# Side-chain substitutions in a minibinder against a glycerophosphotransferase

The surface that the binder covers on its target, a CDP-glycerol:poly(glycerophosphate) glycerophosphotransferase from Bacilli, is largely hydrophobic. Helices and strands present leucine, isoleucine and methionine side chains, while neighbouring loops offer hydrogen-bonding groups.

Target sequence: MIEHSIYTTFKLLSKLPNKNLIYFESFHGKQYSDNPKALYEYLTEHSDAQLIWGVKKGYEHIFQQHNVPYVTKFSMKWFLAMPRAKAWVINTRTPDWLYKSPRTTYLQTWHGTPLKKIGLDISNVKMLGKILKITKMALKKKANVGISSVT

Starting binder sequence: MSELEKIIKEKDESLKELEKVHSPEEMEFIRKVADQIQERSKNDPELMKESYDYLFSMARLAALVKNQ

Folding the sequences together gives this model.
Amino acid sequence: MIEHSIYTTFKLLSKLPNKNLIYFESFHGKQYSDNPKALYEYLTEHSDAQLIWGVKKGYEHIFQQHNVPYVTKFSMKWFLAMPRAKAWVINTRTPDWLYKSPRTTYLQTWHGTPLKKIGLDISNVKMLGKILKITKMALKKKANVGISSVT
Amino acid sequence: MSELEKIIKEKDESLKELEKVHSPEEMEFIRKVADQIQERSKNDPELMKESYDYLFSMARLAALVKNQ
């Protein structure tokens, strides 16, 4: 069964050393959009991790137009990237047969703005930024001379 | 177990996990948002679960970023 072969391959490849890599995917690799896009763009300025998109075959031109690093899903490069990622940032449900290493954090963002639907005026990037700002202030307090540009 | 009880149980488990990787100040913020999610979405379990997934994904991502 092809699904079993992919599961086994992911399981084997996940035994390779994890990379400082975050994998992004929106709408099964058909779009550069939604919560994963917003987080990707924020992280390009706030993280030293490698950031790479999984893209469905035939949709690569969208990512080329945006000059966004990507791997085509089910290519050799995709098999070398996704199983070894420290995180998956995805807005759709992944199939049960797609093995995830325990060393990989799955970040299900769903799509749209669920917090706005309940009347909270906080976007995903704003929430991430607030948590990290609290981190920076805590590090300063512990006599870590942080090179924070803003309060 | 009811759908709502399962969602609340998963939320409590996620908060306990996050305590291990976040400061008390960070957790104060995360818990405050989680409390607002519970209050504002109590009549919509699907939206409550999506909102918790959203919050906890951001908290987990923050932990990954700060540990680099």

The 68-residue minibinder meets this surface with its second and third helices and its C-terminal residue. Every structure and binding effect described here is predicted by computation rather than measured. Each candidate is built on, and compared with, the best design so far, called the template.

## M58Q

In summary, M58Q is a large setback for predicted binding. In the template, M58 on the third helix lies against target N124, M127 and L128, whereas the candidate cannot be placed reliably on the target. Glutamine is similar in length to methionine, so the likely cost is that of burying a polar amide among mostly nonpolar neighbours.

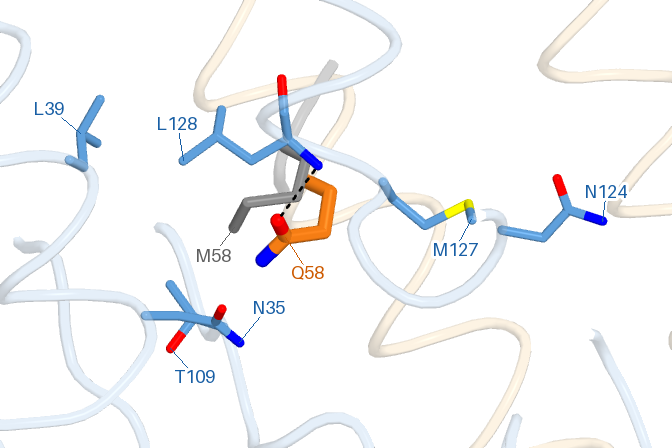
M58Q near target N124, M127 and L128, with the old side chain in gray, the new one in orange and target residues in blue. Only one of the repeated predictions is pictured each time, with dashes for its possible hydrogen bonds; only those that persist from model to model count as bonds in the text.

## E26F+F29L+E50Y+L61V

With E26F+F29L+E50Y+L61V, the candidate is predicted to bind far more weakly than the template. On the second helix, E26 originally hydrogen-bonds to target T135, and F29 rests against target M127, K130, I131 and I134. Binder E50 and L61 make only glancing contacts. No dependable complex emerges, and the loss cannot be assigned to any one substitution.

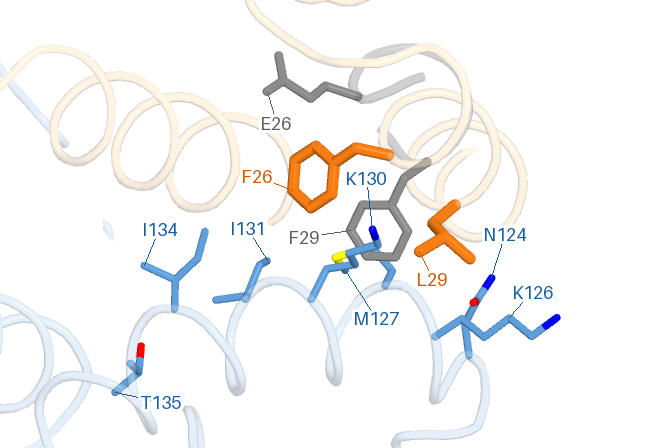
F29L and E26F beside target M127, K130, I131, I134 and T135.

## M58Q+A62R+L64D+Q68K

Computation for M58Q+A62R+L64D+Q68K gives much weaker binding, with no well-defined arrangement of the two proteins. M58Q is already damaging alone and may suffice to explain this. The other substitutions add charges, including a long arginine where binder A62 meets target I131, but their separate effects are unknown.

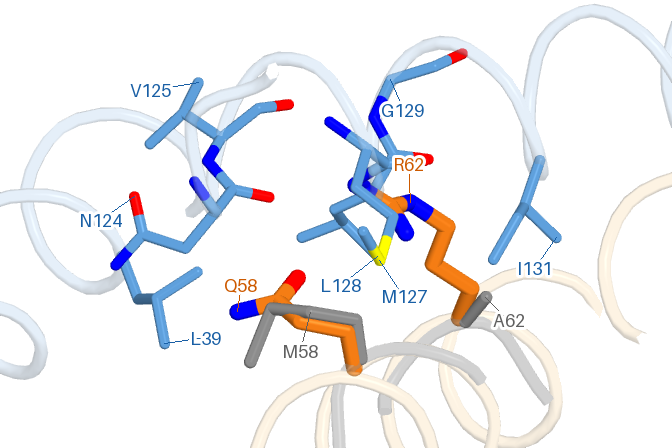
M58Q and A62R, laid onto the template's pose, near target M127, L128 and I131.

## Q68F

Once Q68F is introduced, the modelled interaction weakens. The binder's terminal glutamine hydrogen-bonds to target S47 and the backbone of D48 and A49. Phenylalanine instead settles against target I22, L43, A87 and L107, with a backbone hydrogen bond to S47. Contacts also shift elsewhere: binder E50 gains a salt bridge to target K117, while binder V65 leaves target L132. The gains apparently fail to repay the losses.

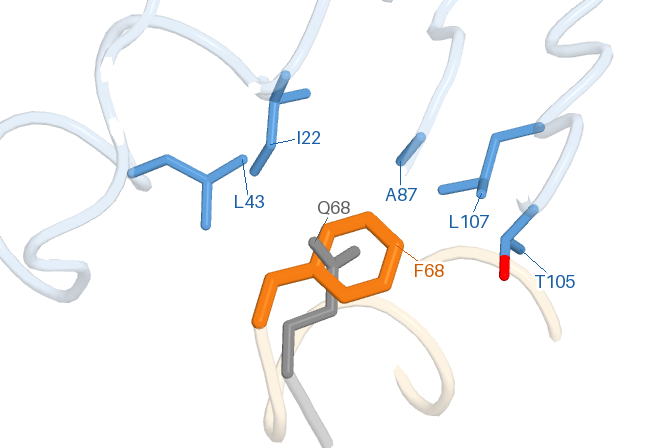
Q68F, with the old binder laid onto the new pose, among target I22, L43, A87 and L107.

## L55R

In terms of predicted binding, L55R makes the candidate far inferior to the template. L55, on the third helix, touches target M127, and with arginine there the binder finds no convincing position. A longer, charged side chain probably cannot stay hydrated in this nonpolar setting.

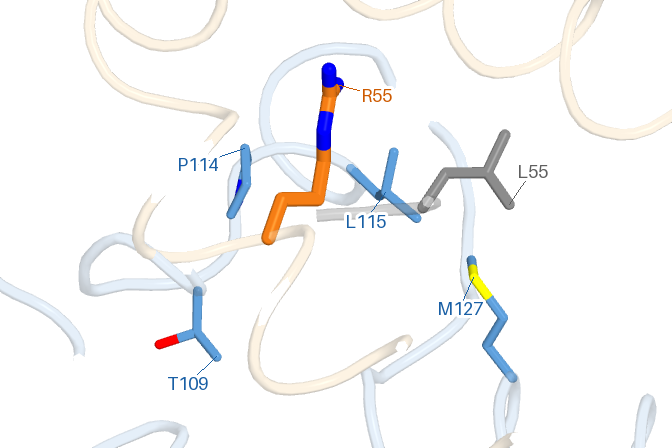
L55R, superimposed on the template's pose, near target P114, L115 and M127.

## A59L

The A59L candidate, modelled with the target, is seemingly a much weaker binder. Binder A59 only grazes target I131, and leucine might extend that contact, yet the complex becomes uncertain. Since both side chains are nonpolar, lack of room is the likelier explanation.

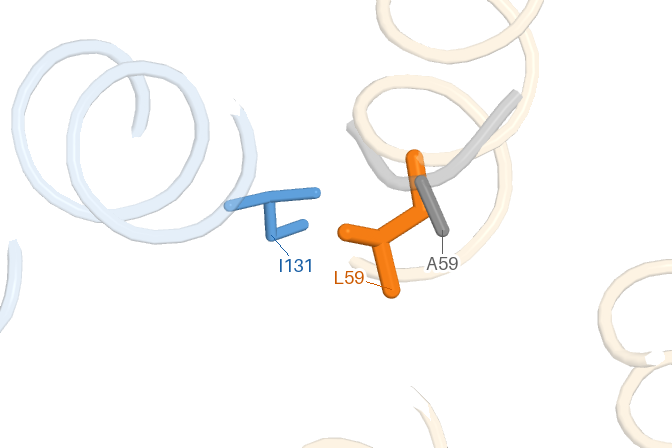
A59L, laid onto the template's pose, beside target I131.

## E26K+R40G+L55K+L61A

E26K+R40G+L55K+L61A amounts to a severe predicted setback, without a trustworthy bound structure. In the template, R40 on the second helix hydrogen-bonds to the backbone of target I118 and G119 and lies along I118 and L120. Glycine removes that side chain and may loosen the helix. The candidate also reverses the charge at position 26 and puts a charge at 55, so several causes are plausible.

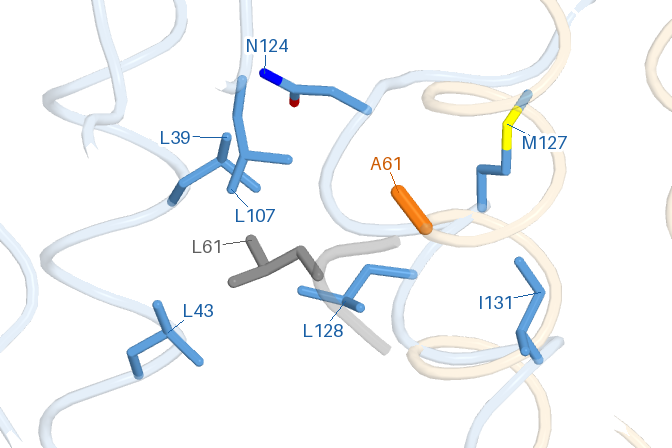
L61A, superimposed on the template's pose, near target L43, L107 and L128.

## E28K+F29I+E50Q+V65F

On evaluation, E28K+F29I+E50Q+V65F is expected to bind more weakly than the template. Binder I29 still reaches target K130 but loses M127, I131 and I134. Binder F65 keeps target L43 and trades L132 for I22 and S47. Binder Q50 settles against target P114, while position 28 makes no lasting contact. The lost aromatic coverage at 29 is a reasonable suspect, although it is not isolated.

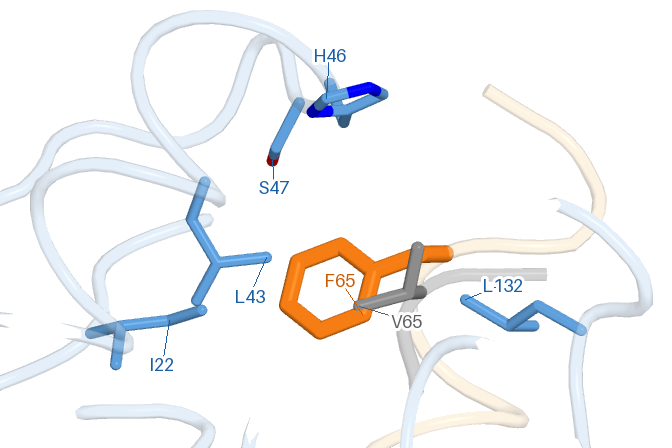
V65F among target I22, L43, S47 and L132.

## R40W

The computed result for R40W is far weaker binding. No reliable complex remains to compare with the template, where arginine hydrogen-bonds to the backbone of target I118 and G119. Tryptophan offers ample nonpolar surface, but its rigid ring probably cannot reproduce the reach and hydrogen bonding of arginine.

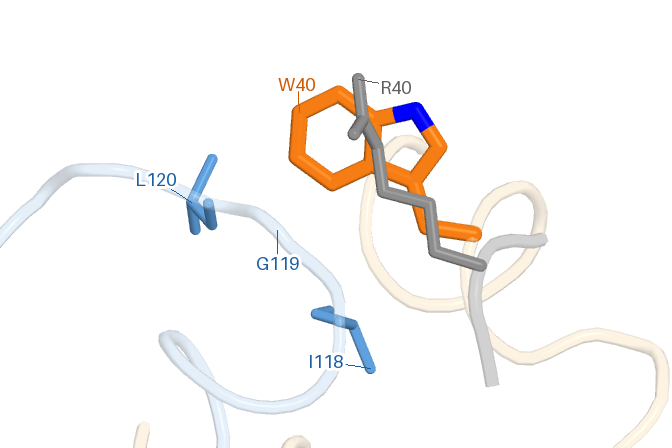
R40W beside target I118, G119 and L120.

## K11R+E50Q+L64I+Q68N

Once K11R+E50Q+L64I+Q68N is introduced, the predicted interaction strengthens, and this candidate becomes the template. Binder Q50 rests against target W110 and P114, which glutamate only brushes, and binder I64 makes firmer contact with target K86. Binder N68 hydrogen-bonds to target N20 in place of the glutamine's partners. R11, on the first helix, has no steady target contact.

A neutral amide may suit the tryptophan and proline better than a carboxylate does. However, E50Q also occurs in an earlier candidate that fares worse, and no single substitution can be credited.

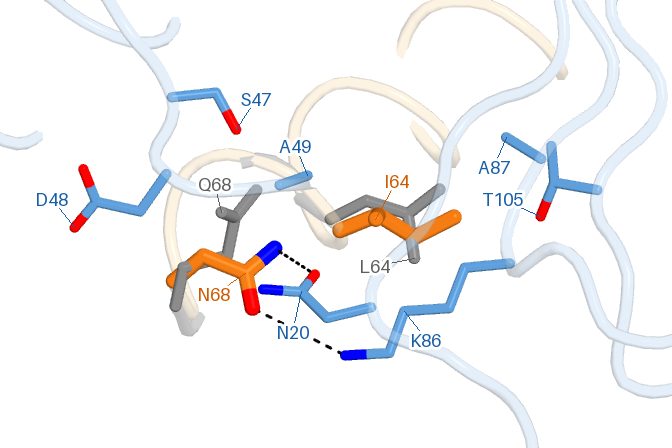
Q68N and L64I near target N20, S47, D48, A49 and K86.

## H22V+S57I+R60L+N68P

As modelled, H22V+S57I+R60L+N68P makes the binder far inferior to the new template and leaves its placement unresolved. In that template, S57 hydrogen-bonds to the backbone of target Y106, binder R60 contacts target T105, and binder N68 bonds to target N20. All four replacements are nonpolar, so lost hydrogen bonds may contribute, as may crowding by the branched isoleucine.

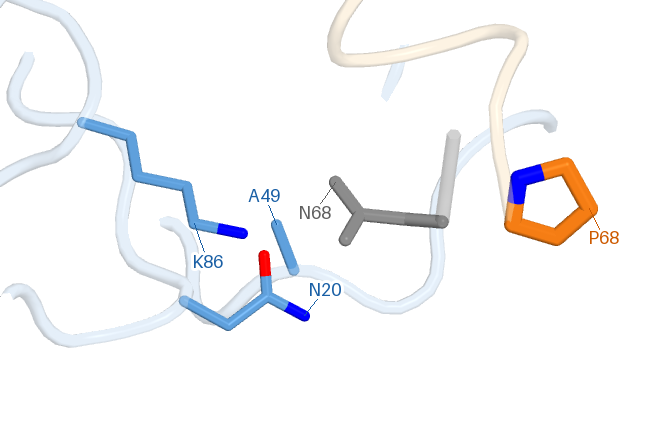
N68P, laid onto the template's pose, near target N20, A49 and K86.

## R40K+S51N+A59S+A62F

Modelled with the target, R40K+S51N+A59S+A62F appears to be a much weaker binder, with no settled binding mode. Lysine keeps the charge of binder R40 but lacks the guanidinium group suited to bonding the backbone of target G119. Phenylalanine adds considerable bulk where binder A62 meets target I131. Either could matter, and the substitutions at 51 and 59 cannot be excluded.

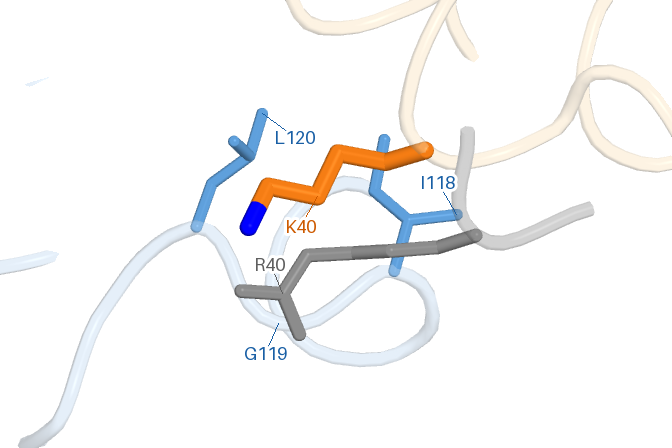
R40K beside target I118, G119 and L120.

## E26Y+L47F+Y54Q+L55F

The prediction for E26Y+L47F+Y54Q+L55F is a major setback. Y54, on the template's third helix, spreads across target L107, T109, T113, P114 and L115, an area glutamine is unlikely to cover. New rings also replace binder E26 and the leucines facing target I118 and M127. Without a credible complex, lost coverage cannot be distinguished from crowding.

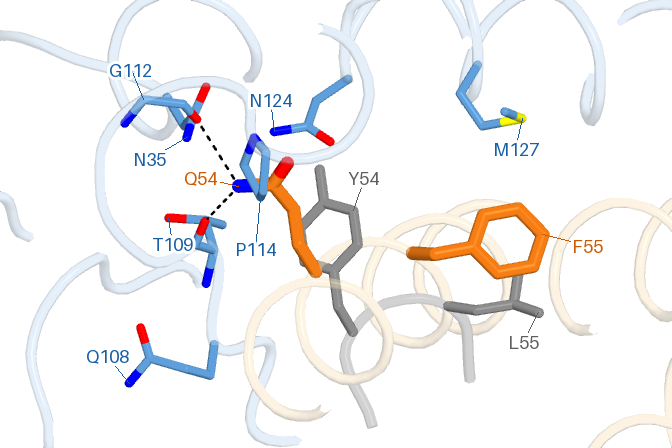
Y54Q and L55F near target T109, P114, N124 and M127.

## F29Y

The F29Y candidate is predicted to bind more strongly than the template and replaces it. Tyrosine preserves the ring's contacts with target K130, I131 and I134, although the one with M127 disappears. Its hydroxyl may suit a partly exposed site beside a lysine, but no new hydrogen bond appears, and the contacts do not explain the gain.

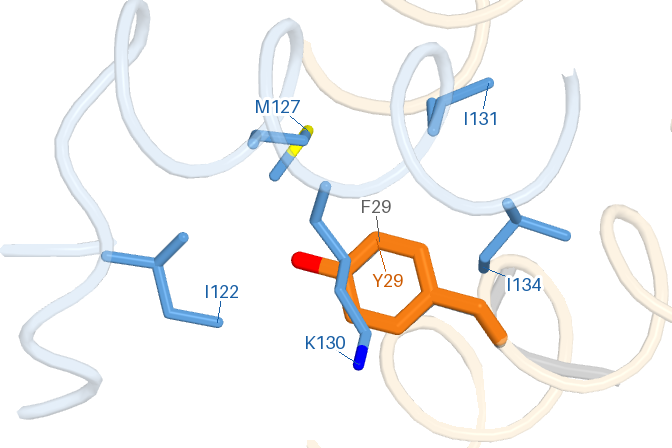
F29Y beside target M127, K130, I131 and I134.

## Y29E

For Y29E, computation yields much weaker binding. The glutamate forms a salt bridge with target K130 and still touches I134, but it loses I131. Elsewhere, binder Y54 gains contact with target N124. An ion pair seems a poor exchange for a ring covering nonpolar surface, which agrees with the loss of target I131 in the candidate containing F29I.

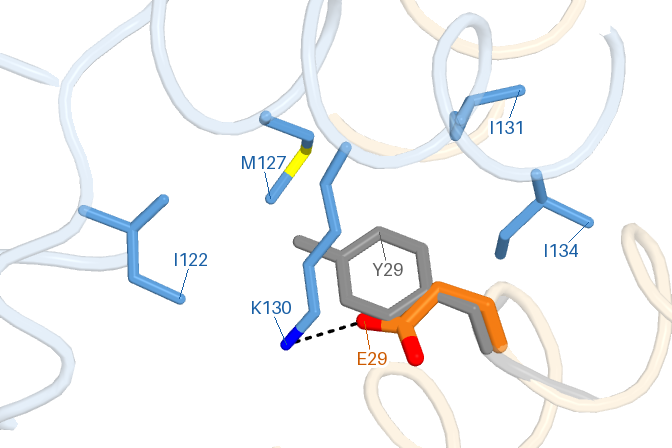
Y29E beside target K130, I131 and I134.

## Q36I+I37L+S51W+S57Y

With Q36I+I37L+S51W+S57Y in place, the computed interaction weakens sharply, and the binder's position becomes doubtful. In the template, Q36 meets target L120, and binder I37 meets target L115 and I118. The two serines lie near target P114 and L107, where large rings may not fit, and S57Y probably sacrifices the bond to the backbone of target Y106. These effects cannot be separated.

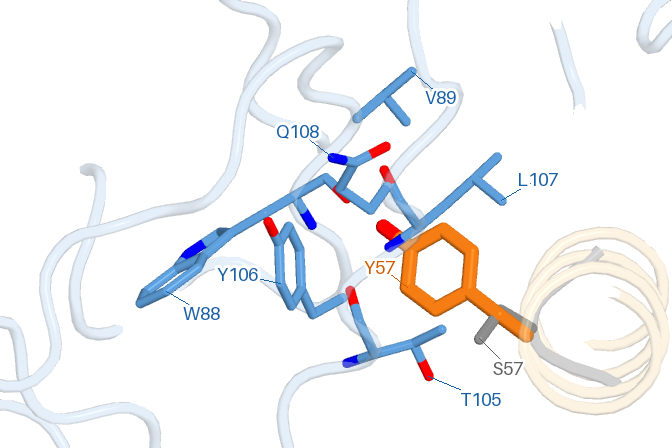
S57Y, superimposed on the template's pose, near target T105, Y106, L107 and Q108.

## L4F+S51A+M58L+N68Q

In predicted binding, L4F+S51A+M58L+N68Q is about on par with the template, which is retained. Binder L58 keeps target L107, N124 and M127 but loses L128, while binder Q68 keeps the hydrogen bond to target N20 but not the template's bond to S47. Positions 4 and 51 make little or no contact. Leucine seems tolerated at 58, unlike glutamine, presumably because it is nonpolar, though compensation among the substitutions is possible.

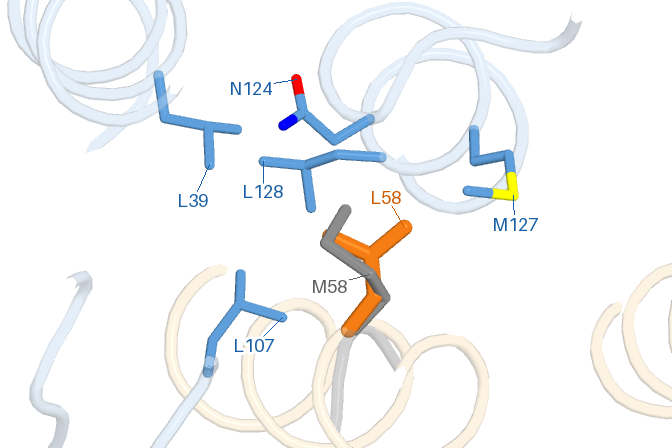
M58L among target L107, N124, M127 and L128.

## The resulting design: K11R+F29Y+E50Q+L64I+Q68N

The best design overall has this sequence: MSELEKIIKERDESLKELEKVHSPEEMEYIRKVADQIQERSKNDPELMKQSYDYLFSMARLAAIVKNN

It carries K11R+E50Q+L64I+Q68N together with F29Y. Its interface is modelled with confidence, and its predicted binding is far better than that of the starting design.

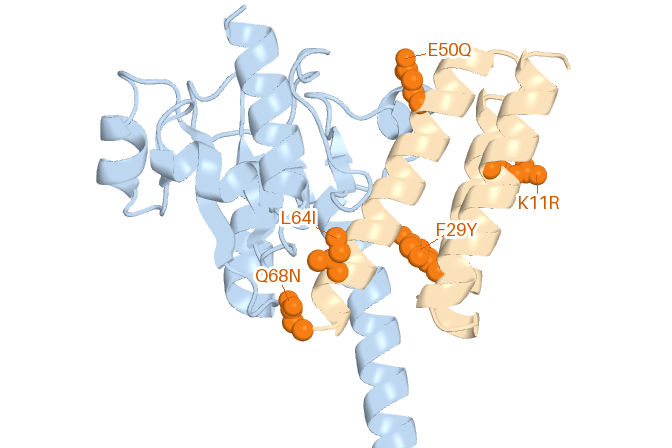
The whole final complex, with the target in pale blue, the binder in pale orange and side chains that differ from the start as orange spheres.

## What the target asks of a binder

On the binder's second helix, the predictions favor an aromatic residue at 29, preferably tyrosine, over target K130, I131 and I134, and arginine at 40 against the backbone of target G119. On the third helix, they favor leucine at 55 and methionine or perhaps leucine at 58, both near target M127, with a small alanine at 59. At the terminus, a hydrogen-bonding amide at 68 is preferred to phenylalanine.

Support for binder E26, Q50, Y54, S57, A62 and I64 is less direct, resting on their contacts and on combined substitutions. Overall, the predictions argue against polar or charged groups at 55 and 58, added bulk at close-lying small residues, and giving up the ring at 29, even for a salt bridge.